# Nanobody substitutions against a Zn-dependent hydrolase

The surface covered by the binder is a patchwork of helices and loops, where nonpolar side chains and exposed backbone lie among several glutamates. It belongs to a Zn-dependent hydrolase of the beta-lactamase fold-like family from the Terrabacteria group, and the sequence shown may be one domain of that protein.

Target: MPEIKWLGHGCFRIRGREAVILMDPVPPESGYTMARQQADIVTFSHAEDAEGPVLDQLQPGFRAVTGPGEYEIREVFITGIRTHAKSGAAEPRGYNTVYVVEFEDLVFCHLGDLDHALTEEQAESLNQIDILFIPVGGPPTLNAVQAVEVIGQLEPSVVIPMQFRTAEGDHQRETLERFLKEMGVDESEPVDRFSVKKSDLGESMRVVVLHP

The binder is a 125-residue nanobody (VHH), whose binding loops are called CDR1, CDR2 and CDR3.

Starting design: EVQLVESGGGLVQPGGSLRLSCAASGVNFRLSPMGWFRQAPGKGREFVATHPNSYSSRRTNYADSVKGRFTISRDNAGNSVYLQMNSLRAEDTAVYYCLFKDRFGFRGEPGSEYWGQGTQVTVSS

This is the structural model for those sequences.
Amino acid sequence: MPEIKWLGHGCFRIRGREAVILMDPVPPESGYTMARQQADIVTFSHAEDAEGPVLDQLQPGFRAVTGPGEYEIREVFITGIRTHAKSGAAEPRGYNTVYVVEFEDLVFCHLGDLDHALTEEQAESLNQIDILFIPVGGPPTLNAVQAVEVIGQLEPSVVIPMQFRTAEGDHQRETLERFLKEMGVDESEPVDRFSVKKSDLGESMRVVVLHP
Amino acid sequence: EVQLVESGGGLVQPGGSLRLSCAASGVNFRLSPMGWFRQAPGKGREFVATHPNSYSSRRTNYADSVKGRFTISRDNAGNSVYLQMNSLRAEDTAVYYCLFKDRFGFRGEPGSEYWGQGTQVTVSS
């Protein structure tokens, strides 16, 4: 069963039997320090990052996924869906790619830097999500209220918040506590990693908070 | 504590209309499914309708026997769910129950179901 680890900001590593997937390698301005990573597949919600300084932290030999489309790599099926920023704060990063990753019988969805609720068409195309990585830390991405709206649109089994303020980084972002309060979840103890298989997912929705 | 208060039942002629209301308190209303079931005398509870959450109506669902005649909806300001019942028939006669499904286990185990006391609907000429 795949193991999920949060490396900070929007960066997640999914390690499974057939592949290691790294999503949105840690940007240098976030305040996080990412150790050099080896992965088979690296997804980029912003295409320009695939040619940026984050490459210094990646061992060569990975397949880069840099935009919308359908990909099959090492038993991993990836669909990229383009969204456009509604705020001017996202320029020149006005294009954002949401990735749906089908791997080891699970459907992962990483929203990247989404900054507004989905259209009905977008939400319909993103149905049947098991694990959702969602920004909750406010501008230039979703704030807590907007994140709850998107969660309601997608109804994932597991919600993993990202891009909120931590001691390690994103010091200017909104707090995890604000998001948890908006979700109506009293508290969540952060865990170092998360592993799950499809059969372990119930009818309820869980919020899983990871340590960076 | 979870409280569900139904209202709006009554006696109505065939072809008539009623609107049932269910006010919910003590729950995470916005993200949780709510719905209606009914129970005719001597029968088990029968599914009528569900509404998924305050942010999407895509997964709204109806029993075949009521589809096209009944409409479920939400009022987020009043933390209420409604059942608009049109073109009523004698076979719609039942006690109607409001259902809340606790998605997060706020008041118990995740997925726990909570029921109101019910409101009587009688369709009779």

Residues are numbered sequentially along each chain, not by an antibody scheme. The structures, and the effect of every substitution, are computed rather than measured. Each mutant carries one substitution in the binder and is compared with the template, the best design so far.

1. Q: R59V replaces a CDR2 arginine that forms a salt bridge with target E155. Can you say whether the binder is predicted to attach better than before? A: No, it is predicted to attach far less well. The mutant cannot be placed reliably on the target. Valine is short and uncharged, so losing the salt bridge is the likely cause.

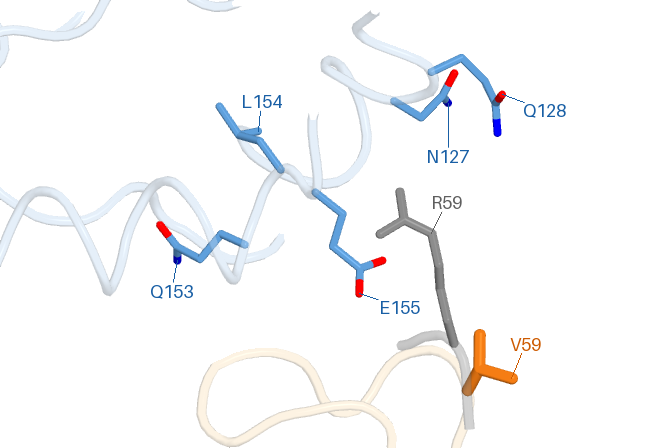
R59V is shown near target Q153, L154 and E155, with the old side chain gray, the new one orange and target residues blue. These views use one predicted model apiece and draw its polar contacts as dashes; the discussion ignores those that don't recur across predictions.

2. Q: Binder N53, in CDR2, rests against target G152 and hydrogen-bonds to its backbone and to target E155. True or false: N53Y changes predicted binding very little. A: False; predicted binding deteriorates sharply. No dependable model of the complex emerges. A tyrosine ring probably cannot fit where the compact asparagine makes its hydrogen bonds.

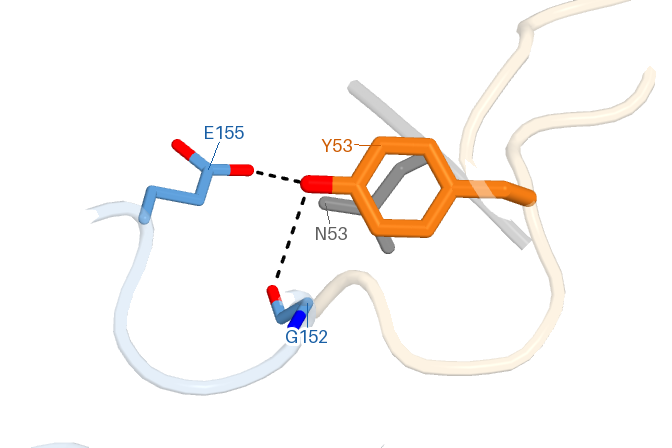
N53Y is shown with target G152 and E155.

3. Q: F106R puts a positive charge in place of a CDR3 ring that only grazes target G184. Does it weaken or strengthen the modelled association? A: It strengthens it, and this mutant becomes the template. R106 has no lasting contact of its own, although binder R103 now packs against target E155. Positive charge may suit this acidic surface, but the contacts do not directly explain the gain.

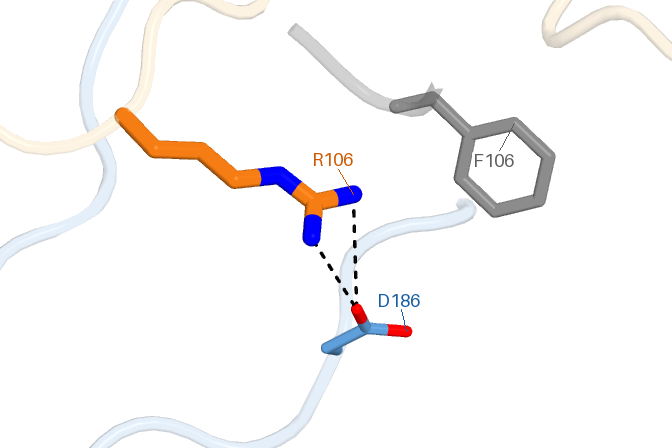
F106R is shown with target D186, the old binder laid onto the new pose.

4. Q: F104L changes a CDR3 residue that lies against target M183, V185 and M205. Claim: mutant and template are predicted to bind about equally. True or false? A: False; the mutant is predicted to bind better, so the template now carries F106R+F104L. L104 packs against target V185 and M205. It gains no new partner, but the smaller, branched side chain may fit this nonpolar patch more comfortably than a rigid ring.

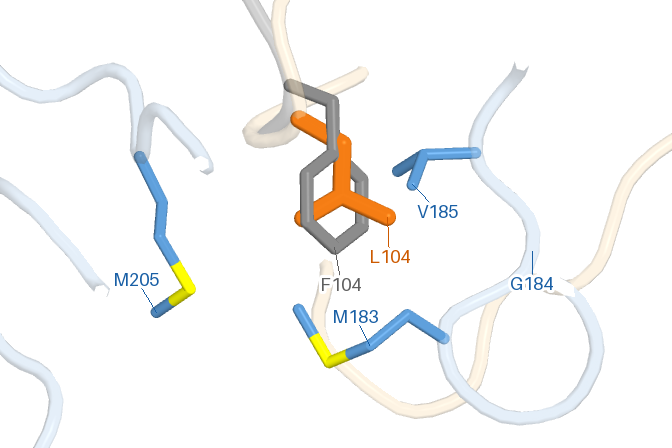
F104L is shown with target M183, G184, V185 and M205.

5. Q: R59V is now made in the updated template, where binder R59 still pairs with target E155. Is the binder expected to attach better than before? A: No, it is expected to attach less well. V59 makes no consistent contact. Binder R58 loses its hydrogen bond to the backbone of target Q153, while binder S57 comes against target E120. The penalty is milder than in mutant 1, perhaps because the revised CDR3 helps hold the complex together.

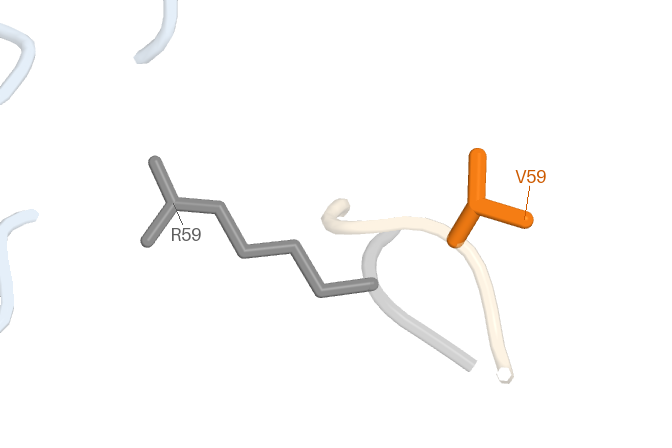
R59V is shown with the old binder laid onto the new pose and no target residue near enough to draw.

6. Q: Binder P52, in CDR2, just brushes target E155. True or false: compared with the template, P52Q changes computed binding very little. A: False; computed binding deteriorates. Q52 gains a hydrogen bond to target E155, but binder R58 loses its bond to the backbone of target Q153. Proline restricts the backbone and may preserve a loop shape worth more than the added bond.

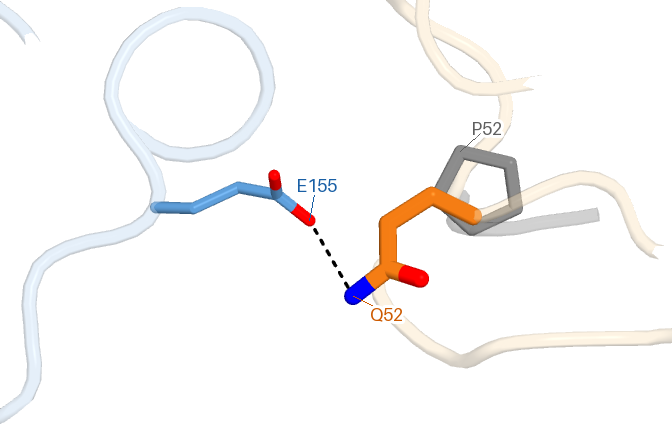
P52Q is shown beside target E155.

7. Q: Binder Y55, in CDR2, lies across V148, E149 and G152 on a target helix. Does Y55H weaken or strengthen the predicted association? A: It weakens it greatly, leaving no trustworthy placement of the binder. Histidine is aromatic, but its smaller, more polar ring probably covers this helix face poorly.

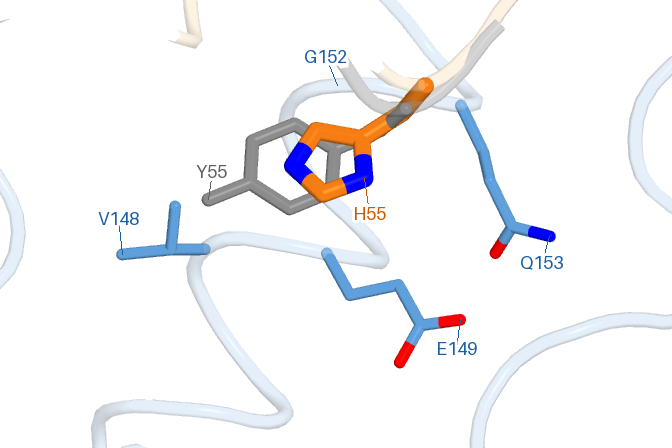
Y55H is shown with target V148, E149, G152 and Q153.

8. Q: Y55N puts a small amide in place of the same ring over target V148, E149 and G152. Claim: mutant and template are predicted to bind about equally. True or false? A: False; the mutant is predicted to bind far worse. Its position on the target is again uncertain. Together with histidine, asparagine suggests that hydrogen-bonding groups cannot stand in for a broad nonpolar face here.

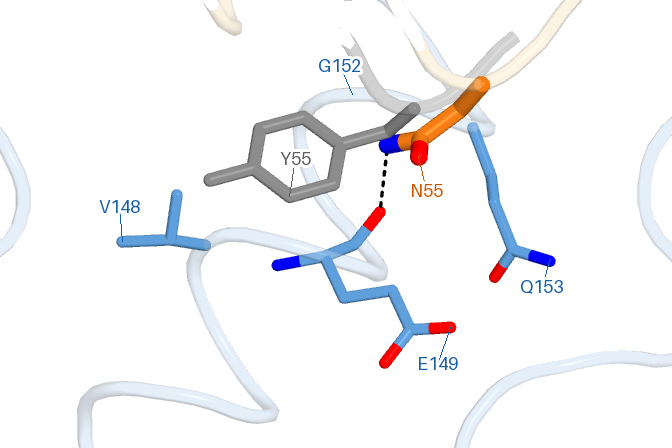
Y55N is shown beside target V148, E149, G152 and Q153.

9. Q: Binder R103, in CDR3, forms a salt bridge with target E155, leans on target S204 and M205, and hydrogen-bonds to M205 backbone to backbone. After R103G, is the binder predicted to attach better? A: No, less well. The backbone bond survives, but the binder shifts. Its R59 loses the salt bridge with target E155, and its R58 leaves the backbone of target Q153 to pair with E155 instead. Binder N28 and S57 settle against target M183 and E120, respectively. These new contacts apparently cannot make up for the missing side chain.

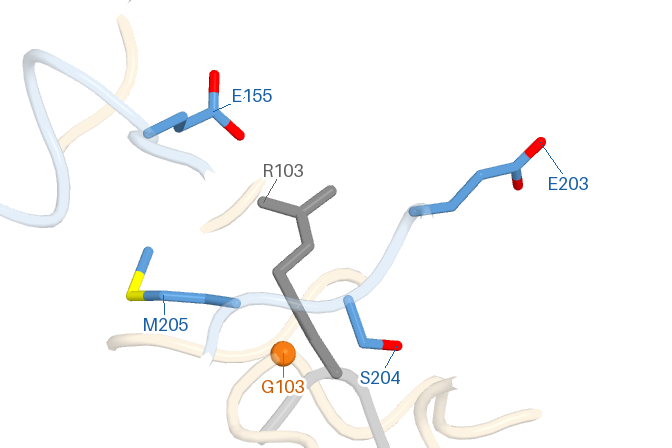
R103G is shown with target E155, E203, S204 and M205.

10. Q: N53R replaces the CDR2 asparagine that sits against target G152 and hydrogen-bonds to its backbone and to target E155. True or false: predicted binding changes very little. A: False; predicted binding deteriorates severely, and no convincing bound arrangement is found. Arginine could in principle pair with the glutamate, but like tyrosine it is probably too large for such close quarters.

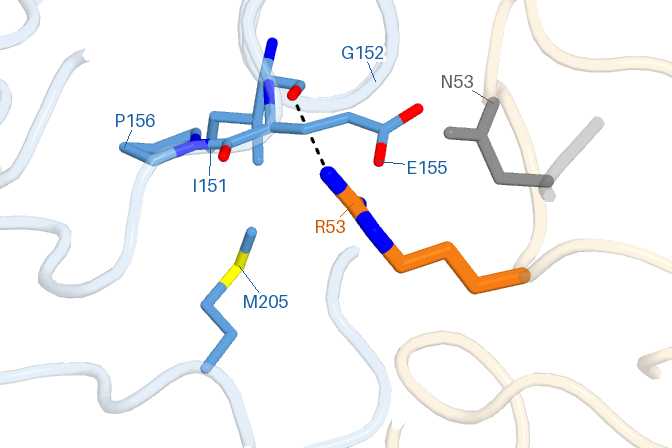
N53R is shown with target I151, G152, E155, P156 and M205.

11. Q: Y55F removes the hydroxyl from the CDR2 ring covering target V148, E149 and G152. Does it weaken or strengthen the modelled association? A: It does neither, and the template keeps Y55. F55 covers the same target residues, which suggests that the six-membered ring does the work and the hydroxyl adds little. Because glycine has no side chain, target G152 probably lets that ring lie close to the helix.

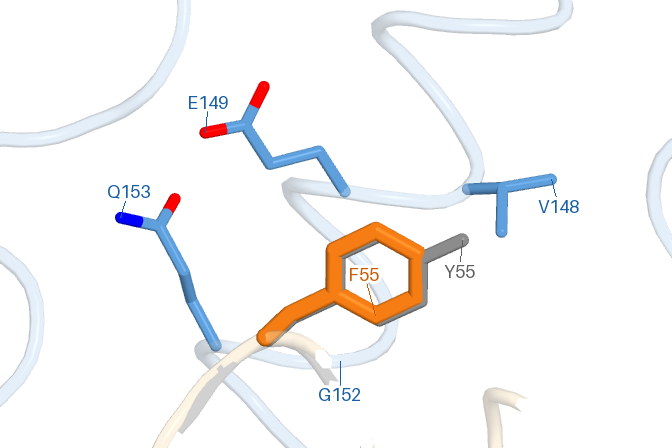
Y55F is shown near target V148, E149, G152 and Q153.

12. Q: L104G removes the CDR3 side chain resting on target V185 and M205. Claim: mutant and template are expected to bind about equally. True or false? A: False; the mutant is expected to bind much worse. G104 only skims target S204 and M205. The nonpolar patch is probably left uncovered, and glycine may also loosen the loop.

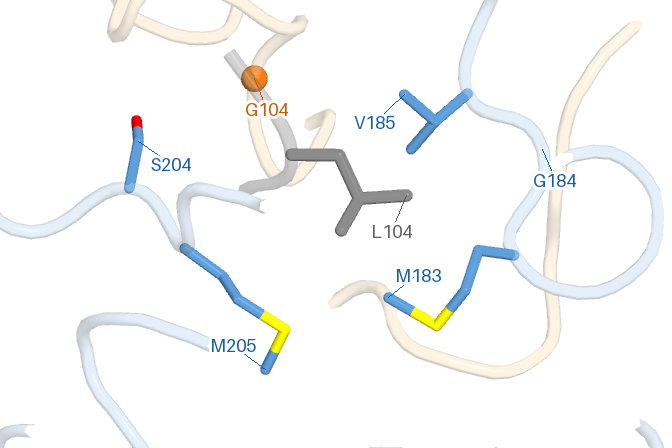
L104G is shown with target M183, G184, V185, S204 and M205.

13. Q: Y55W enlarges the CDR2 ring that lies on target V148, E149 and G152. Can you say whether the binder is predicted to attach better than before? A: No, it is predicted to attach less well. W55 touches the same residues, but the hydrogen bond from binder R58 to the backbone of target Q153 disappears. Tryptophan seems to supply the needed surface while its bulk disturbs the neighbouring part of the loop.

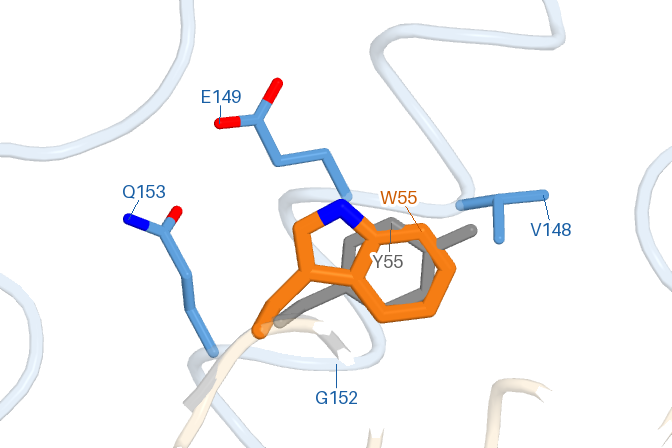
Y55W is shown with target V148, E149, G152 and Q153.

14. Q: R103K changes the CDR3 arginine that pairs with target E155, lies against target S204 and M205, and bonds to the M205 backbone. True or false: computed binding changes very little. A: True, and the template keeps R103. K103 retains the salt bridge, the backbone bond and the packing against target M205. Set beside the glycine mutant, this suggests that a long, positive side chain matters more than arginine's particular tip.

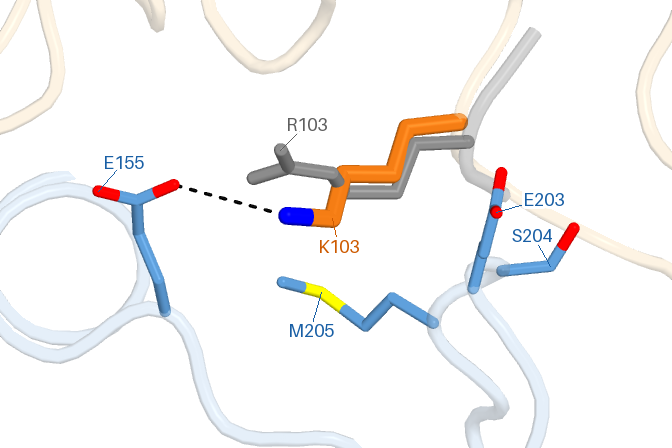
R103K is shown beside target E155, E203, S204 and M205.

15. Q: L104A trims the CDR3 leucine lying on target V185 and M205 to a methyl group. Does it weaken or strengthen the predicted association? A: It weakens it greatly. A104 makes only glancing contact with target M183 and V185. Alanine lacks glycine's unusual flexibility, so lost nonpolar bulk is the likelier explanation for both results.

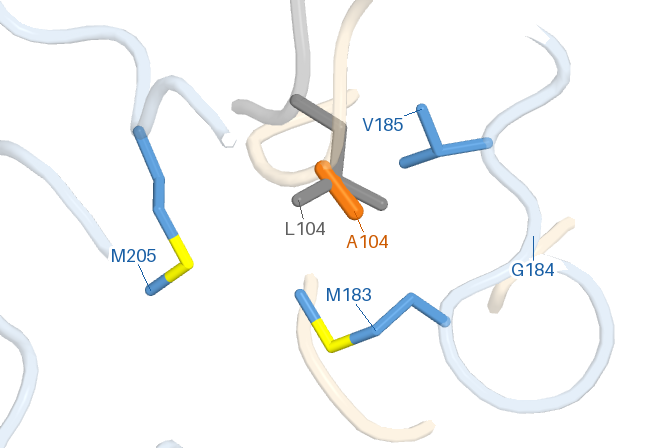
L104A is shown with target M183, G184, V185 and M205.

16. Q: R58E reverses the charge of a CDR2 residue that touches target E124 and hydrogen-bonds to the backbone of target Q153. Claim: mutant and template are predicted to bind about equally. True or false? A: False; the mutant is predicted to bind worse. E58 sits against target E120, bringing negative charges together. Repulsion probably contributes, as does glutamate's inability to donate the hydrogen bond.

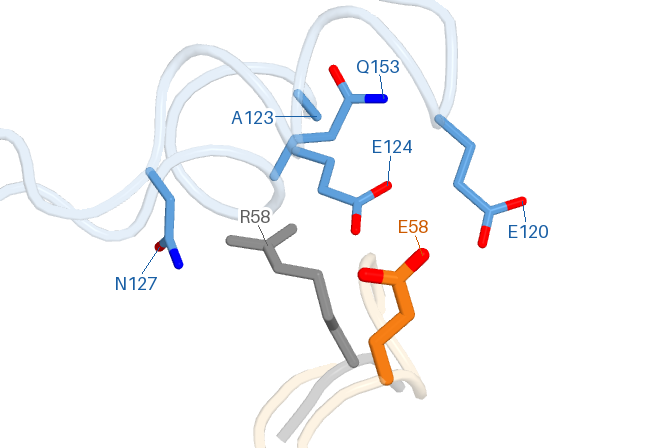
R58E is shown with target E120, A123, E124, N127 and Q153.

17. Q: Binder L31, in CDR1, nestles against target V148, I151 and M183. After L31H, is the binder expected to attach better than before? A: No, it is expected to attach far less well, and the complex can no longer be modelled with confidence. These nonpolar side chains probably offer histidine's polar nitrogens little compensation for being taken out of water.

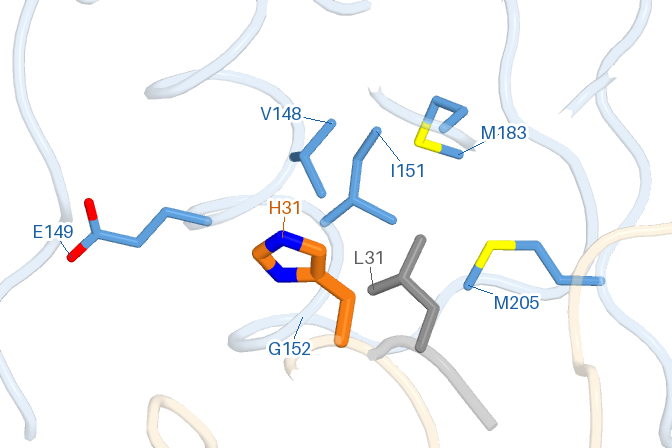
L31H is shown with target residues including V148, I151 and M183.

18. Q: Binder G105, in CDR3, makes only faint contact with target M205. True or false: compared with the template, G105E changes predicted binding very little. A: False; predicted binding improves, and the substitution is kept. E105 forms a backbone-to-backbone hydrogen bond with target M205 and packs against target R206, although binder K101 loses its salt bridge with target E203. Replacing glycine may steady the loop beside the target's strand. The opposite charge of R206 could also help, though no salt bridge to it is seen.

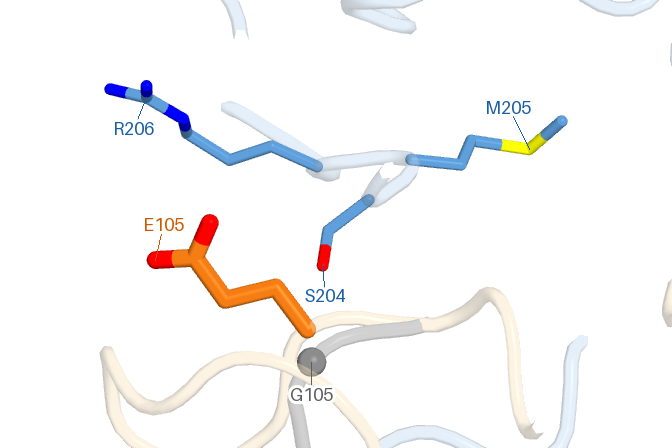
G105E is shown with target S204, M205 and R206.

The best design overall is F106R+F104L+G105E. It is predicted to bind far better than the starting design, and its interface is modelled with confidence.

Final design: EVQLVESGGGLVQPGGSLRLSCAASGVNFRLSPMGWFRQAPGKGREFVATHPNSYSSRRTNYADSVKGRFTISRDNAGNSVYLQMNSLRAEDTAVYYCLFKDRLERRGEPGSEYWGQGTQVTVSS

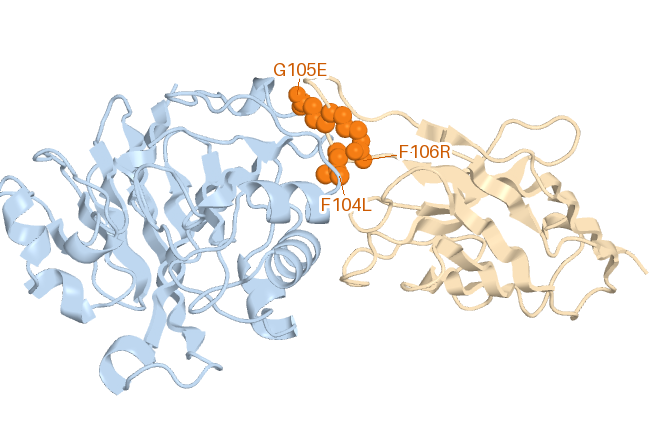
The whole final complex is shown with the target pale blue, the binder pale orange and the side chains that differ from the start as orange spheres.

What does this target want from a binder? The predictions favor nonpolar side chains of the right size at binder positions 31, 55 and 104. Leucine at 31 covers target V148, I151 and M183. Tyrosine or phenylalanine at 55 lies over target V148, E149 and G152. At 104, facing target M183, V185 and M205, leucine is preferred to phenylalanine.

They also favor positive charge and hydrogen bonding around target E155, supplied by binder R59, arginine or lysine at 103, and the compact N53. Nearby, binder R58 bonds to the backbone of target Q153. In CDR3, binder residues 103 and 105 pair with the backbone of target M205, with glutamate preferred to glycine at 105. In the final model, binder R106 also reaches the backbone of target G184, while binder R30 and R107 form salt bridges with target E182 and D186, respectively, though no mutant tests those bridges.

The predictions argue against bulky residues at binder position 53, histidine at 31, smaller polar residues or tryptophan at 55, and tiny residues at 104. They likewise disfavor exchanging P52 for glutamine, removing the positive side chain at 59 or 103, and placing an acid at 58 beside the target's glutamates.